Side-chain changes in a minibinder against a Clostridiaceae helix-turn-helix protein

The target is a helix-turn-helix conjugative transposon-like domain-containing protein from Clostridiaceae.

Target sequence: MKNKLALLIKSSQNGNKDSTLEIIIRFMPLIKSYSKKLKYDGSDTDLIIRLIEVINKFPLLKKLIGKMKLT

Starting binder: SSSKEEKKTLEKLLKELDKLKDVIEKMKGEVSEEKVEQLEEAIEEVKAMIKFFMKSLSSNSDPRAQLVIILYLHLQVEVLKEYVEELKEEVKQ

Predicted starting complex, target first:
């Protein structure tokens, strides 16, 4: 059973690099598909780096995860 | 142009969100009203983000940034799908 994405995102935002890696691995097929549209070497790495930045800094997702923590 | 593909992707995400709203509507009265309201509010916020981003696609100054935003929107929709699935399991109890 895969870990829930909401928990992985929360853990990643708290600095857990294993959780960050798991999110990237899950989205790797989509990342690679989109990187082909950019048509330069290393574009997949660039998308990965930027996605990590957005995951850790985007306020709306952070707010949503906090609200839905209540069981 | 390349923005046509991005628009189609964003339209698919909007349809997924509407399906989630339909699932939530069927569960009203069987789960917490607070959880329903929180999920519906979150869905509408993500829909608003998608619609706003769709309007900005034609001002293509940074295609890499656009794809990053779309990837992040995929991630938000998947999070909402997981919360809706949790709610469905609660009803089955």
């Amino acid at each position: 059973m895969k870990n829930k994405l909401a928990l992985l995102i929360k853990s990643s935002q708290n600095g857990n690099k294993d959780s960050t890696l798991e999110i990237i691995i899950r989205f790797m097929p989509l990342i690679k598909s989109y990187s082909k549209k950019l048509k330069y070497d290393g574009s997949d790495t660039d998308l990965i780096i930027r996605l990590i930045e957005v995951i850790n800094k985007f306020p709306l997702l952070k707010k949503l995860i906090g609200k839905m923590k209540l069981t | 142009s390349s923005s046509k593909e991005e628009k189609k992707t964003l339209e698919k995400l909007l349809k997924e969100l509407d399906k989630l709203k339909d699932v939530i509507e069927k569960m009203k009265g069987e789960v917490s009203e607070e959880k329903v309201e929180q999920l519906e509010e979150a869905i509408e916020e993500v829909k608003a983000m998608i619609k706003f981003f769709m309007k900005s696609l034609s001002s293509n100054s940074d295609p890499r940034a656009q794809l990053v935003i779309i990837l992040y929107l995929h991630l938000q929709v998947e999070v909402l799908k997981e919360y809706v699935e949790e709610l469905k399991e609660e009803v089955k109890q």

All structures and binding effects described here were computed, and however reasonable they look, none was measured.

The first variant changed the binder at four places: K35H, V68D, L71W and E78M. V68 had rested against target R50 and V54, L71 against L30, I31 and Y34, and E78 against F27, while K35 hardly reached the target. It came out behind the starting design in the prediction. W71 spread across more target residues and D68 formed a salt bridge with target R50, but a bulky ring and a charge may have fitted this largely nonpolar surface poorly.

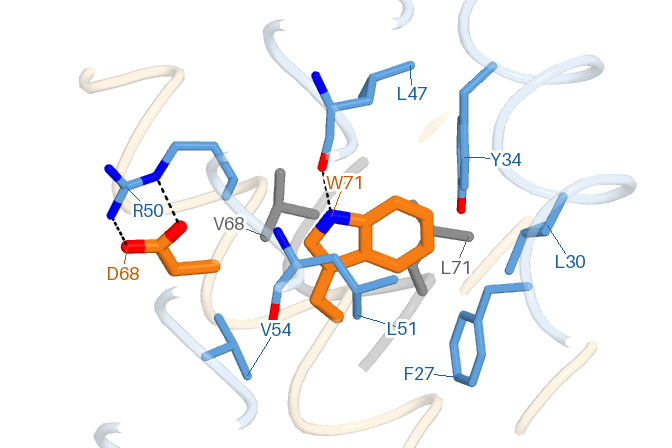
L71W and V68D near target L30, Y34, R50 and V54, with old side chains in gray, new ones in orange and target residues in blue. Dashes in these pictures mark polar contacts in a single prediction; the text follows the consensus of the predictions, so the two can differ.

Next came R64A, Y72A, Q76M and Y83K. R64 had paired with target D46 but also sat near the like-charged R50. Y72 had covered target L51, V54, I55, F58 and L61, Q76 had grazed L60 and L61, and Y83 had touched A6 and M68. Predicted binding was essentially unchanged, and the starting design remained the template. A72 gave up most of the tyrosine's packing, while M76 settled against target F58, L60, L61 and L64, possibly making up the difference.

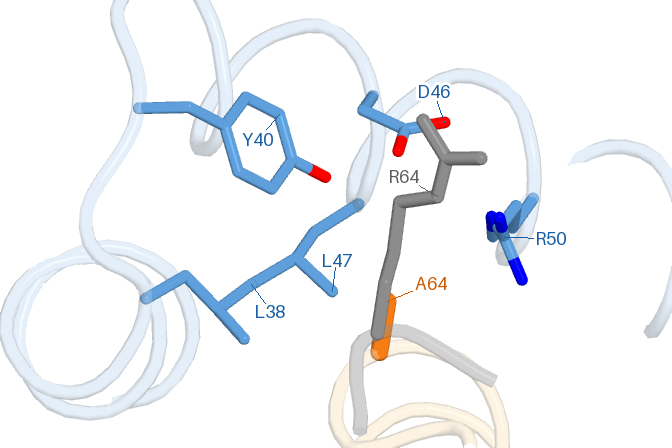
R64A beside target L38, D46 and R50.

Another variant combined R64I, L67N, Q76L and V79Y. Besides the R64 and Q76 contacts just described, this involved L67, which lay on target Y34, K37 and L38, and V79, which met L5. The result was a large predicted loss. N67 kept only target Y34, and Y79 turned toward A6, I65 and M68. A short polar side chain at 67 probably covered its patch badly, though any of the changes could have contributed.

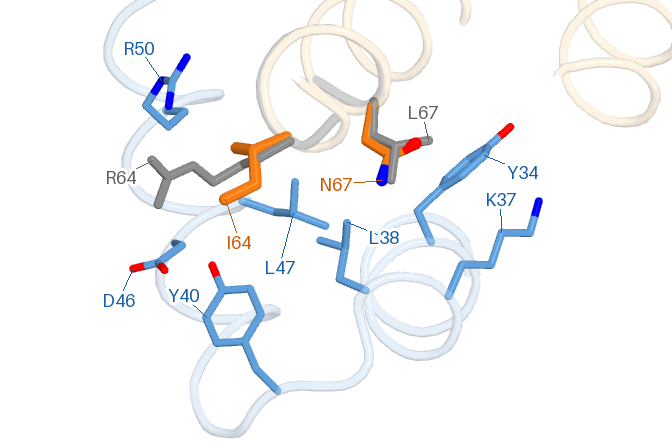
R64I and L67N with target Y34, L38, Y40 and R50.

L39Y, made alone, replaced a leucine that touched target M68. It was predicted to be tolerated, with no real gain, and was not kept. Tyrosine met the same methionine, suggesting that either side chain could do the job.

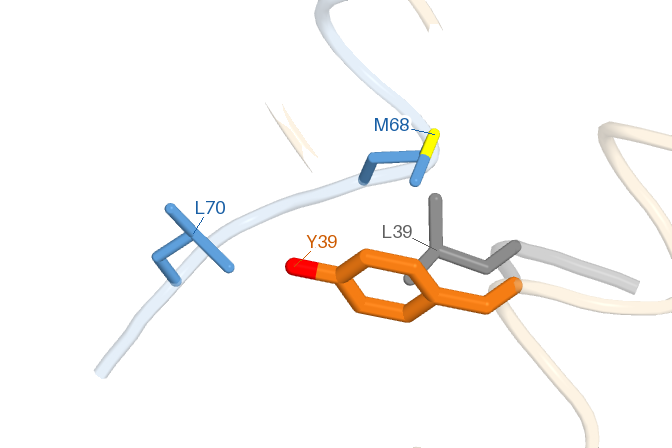
L39Y next to target M68 and L70.

T9W, M49V, L75Y and E86W followed. T9 had brushed target Y34, M49 had lain on F58 and L60, L75 on I9, F27 and I55, and E86 had formed a salt bridge with K4. This variant fell far behind in the prediction. The binder shifted, V49 and W86 had no lasting contacts, and Y75 moved toward target F58 and L61. The tyrosine may have been too large for the leucine's place.

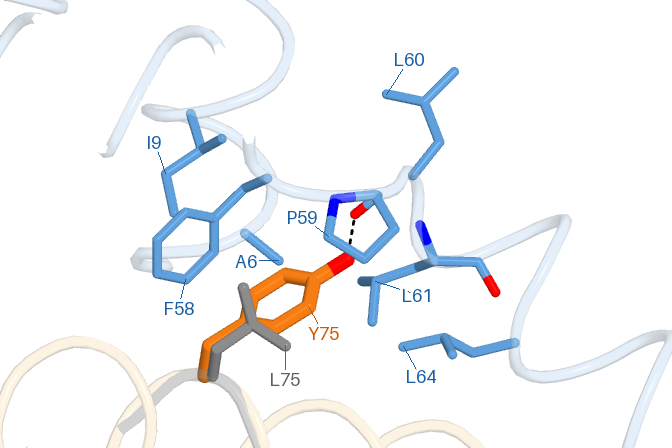
L75Y near target I9, F58 and L61, with the old binder laid onto the new pose.

The next set was Q38I, D62E, L71H and E86Y. Q38 had skimmed target K67 and M68, D62 had no steady partner, L71 had sat on L30, I31 and Y34, and E86 had paired with K4. The combination was predicted to be very damaging. Again the binder moved, with H71 losing target I31 and Y86 losing K4. A polar ring in a hydrophobic site and a missing charge pair are both plausible causes.

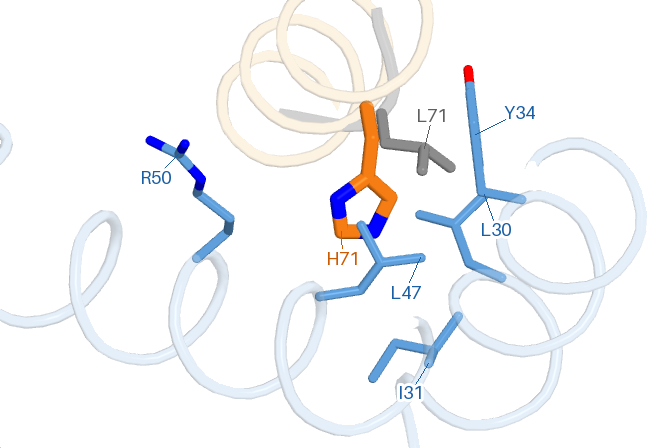
L71H among target L30, I31, Y34 and L47, with the old binder laid onto the new pose.

A42N, R64A, L67Y and Q76M were then tried together. A42 had touched target L64, R64 had sat by D46 and R50, L67 on Y34, K37 and L38, and Q76 at the edge of L60 and L61. This variant came out ahead in the prediction and became the template. N42 and Y67 kept their predecessors' partners, M76 packed against target L60, and binder D62 gained a salt bridge with target R50. Removing the arginine may have relieved repulsion, but R64A and Q76M had also been in a neutral variant, so the credit cannot be assigned.

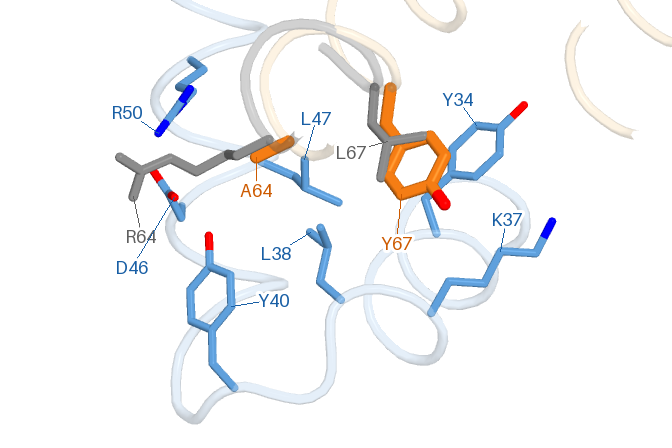
R64A and L67Y alongside target Y34, K37, L38 and R50.

L71I was a single change to a leucine that now contacted target L30, I31, Y34 and L51. It gave a predicted gain and was carried forward. Isoleucine touched the same residues, so the contacts alone do not explain the result. Its branch near the backbone may have filled the site more snugly.

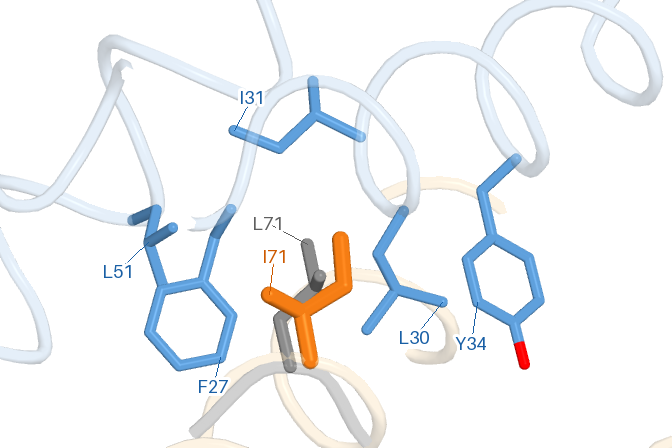
L71I surrounded by target L30, I31, Y34 and L51.

K35E reversed the charge of a binder residue with no steady target contact. The prediction scarcely moved, and the template stayed. E35 did form a salt bridge with target K69, but such pairs often add little when exposed to water.

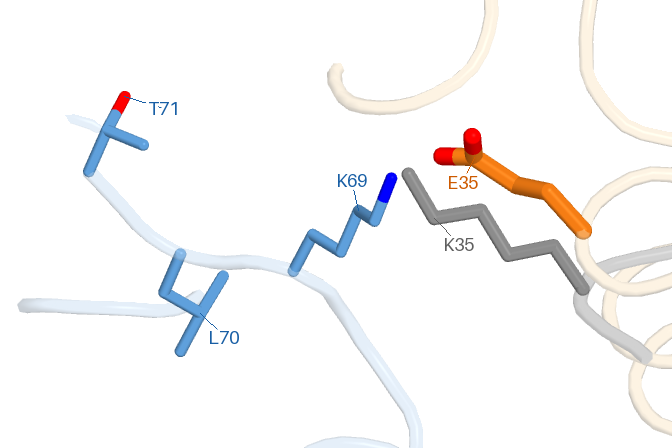
K35E near target K69, L70 and T71.

E6Y replaced a glutamate that paired with target K37. A predicted loss followed. Y6 found no steady partner, and some packing against target L61 and I55 disappeared elsewhere. Giving up the salt bridge may have mattered, but so may adding a large ring with nothing to rest on.

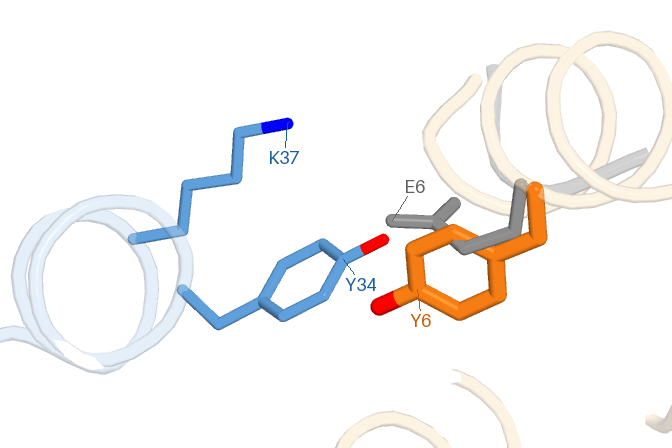
E6Y near target Y34 and K37.

The following variant carried Q38K, I71V, Y72R and E86R. Q38 had been just within reach of target K63 and L64, I71 had filled the site by L30 and Y34, Y72 had lain on V54, I55 and F58, and E86 had paired with K4. It came out well behind in the prediction. The binder shifted, V71 left target L30, I31 and Y34, and R72 kept only V54. Added positive charge probably suited neither the nonpolar patch nor this lysine-rich target.

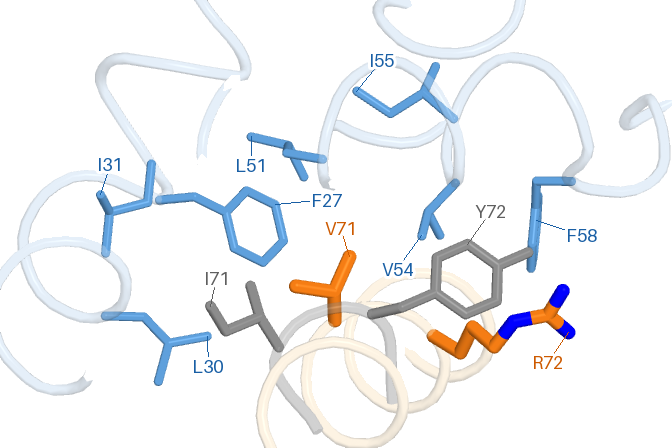
I71V and Y72R with target F27, L51, V54 and F58.

E6N, Q38T, Y72L and L75I came next. E6 had paired with target K37, Q38 had made only glancing contacts, Y72 had covered V54, I55 and F58, and L75 had touched L5, I9, F27 and I55. The set was predicted to be advantageous and became the template. T38 reached target M68, L72 met V54, F58 and L61, and I75 lay on F27 and I55. Compact aliphatic side chains may have fitted better here, though none was tested alone. N6 gave up the salt bridge, so that pair was evidently dispensable in this setting.

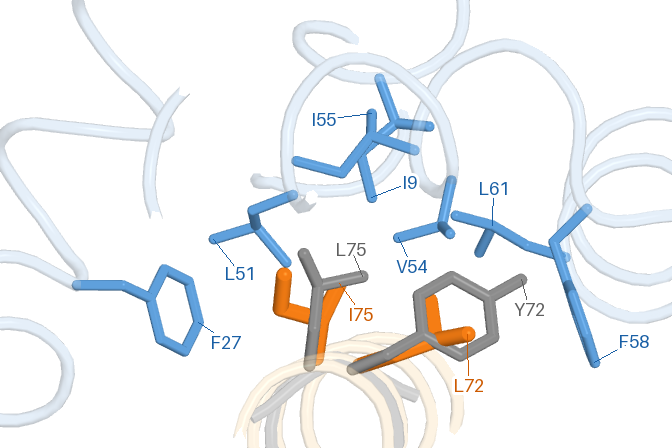
L75I and Y72L against target F27, V54, I55, F58 and L61.

T38V, V68Y, I71K and E90K were made together. T38 had touched target M68, V68 had nestled among L47, R50, L51 and V54, I71 had occupied the neighboring site, and E90 had no steady partner. The predicted loss was severe. No reliable pose emerged, so the new contacts are unknown. Crowding at 68 and a buried charge at 71 are reasonable guesses.

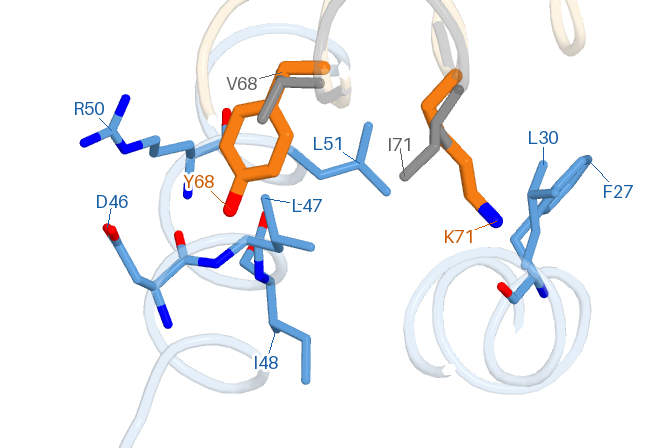
V68Y and I71K near target L30, L47, R50 and L51, with the variant laid onto the earlier design's pose.

Another variant introduced V68L, H74Y, I75V and E82Q. V68 had sat by target L47, R50, L51 and V54, H74 on L30, and I75 on F27 and I55, while E82 had hydrogen-bonded to the backbone of L5 and A6. These changes were predicted to be highly damaging. L68 lost target L47 and V54, Y74 lost L30, V75 lost I55, and Q82 made neither hydrogen bond. Even conservative swaps seemed able to spoil a close fit when combined.

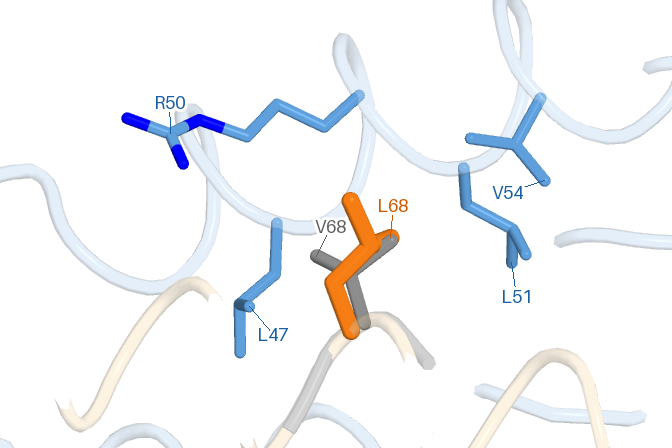
V68L among target L47, R50, L51 and V54.

E5D, Y67F, H74V and V79A followed. E5 had paired with target K37, Y67 had lain on Y34, K37 and L38, H74 on L30, and V79 on L5 and I65. The prediction put this variant far behind. D5 lost the salt bridge and A79 retained only faint contacts, probably because both were shorter. F67 moved toward target L30, I31 and L47, and V74 switched to F27.

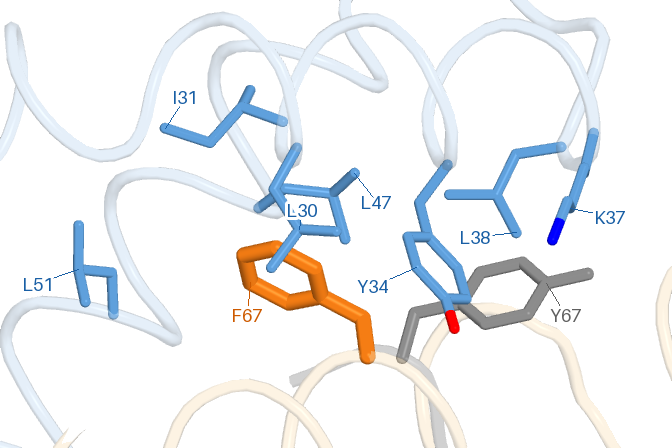
Y67F with target L30, I31, Y34 and L47.

E30K changed a binder loop residue with no steady target contact. Its predicted effect was neutral, and it was not kept. The lysine found no partner either, as expected away from the interface.

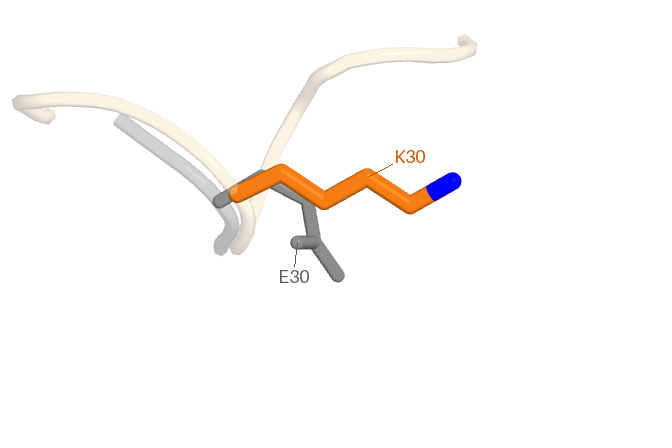
E30K, with no target residue close enough to be drawn.

The best design carried E6N, Q38T, A42N, R64A, L67Y, L71I, Y72L, L75I and Q76M. It came out far ahead of the start in the prediction, with a confidently modelled interface.

Final binder: SSSKENKKTLEKLLKELDKLKDVIEKMKGEVSEEKVETLEENIEEVKAMIKFFMKSLSSNSDPAAQYVIIILLHIMVEVLKEYVEELKEEVKQ

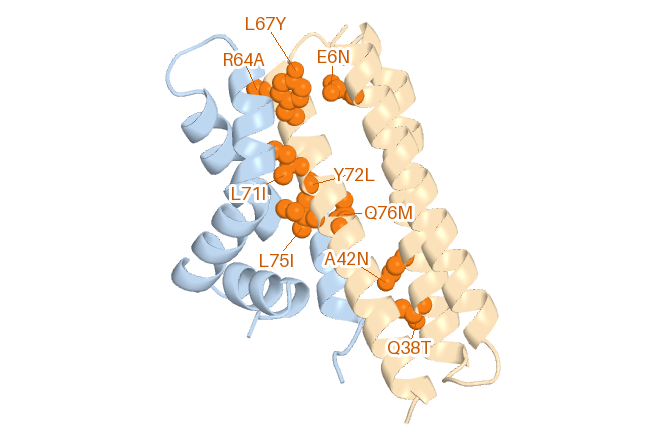
The final complex, with the target in pale blue, the binder in pale orange and side chains that differ from the start as orange spheres.

For this target, the predictions favor a closely fitted hydrophobic face on the binder's third helix. That means valine at 68 against target L47, L51 and V54, isoleucine at 71 against L30, I31 and Y34, and medium-sized nonpolar residues at 72, 75, 76 and 79 along F27, I55, F58, L61 and I65. Only isoleucine at 71 was shown to give a predicted gain by itself. Around this core, the favored design had a small residue at 64, tyrosine at 67 and histidine at 74, with its second helix covering target F58, L60, L64 and M68.

The predictions also favor acidic residues at the rim: binder E5, E45, D62 and E86 facing target K37, K63, R50 and K4, and E82 meeting the backbone of L5 and A6. They argue against charges at 68, 71 or 72, large rings at 68, 71, 75 or 79, shrinking 71, 75 or 79, and replacing E82 or E86, although these warnings all come from combined changes.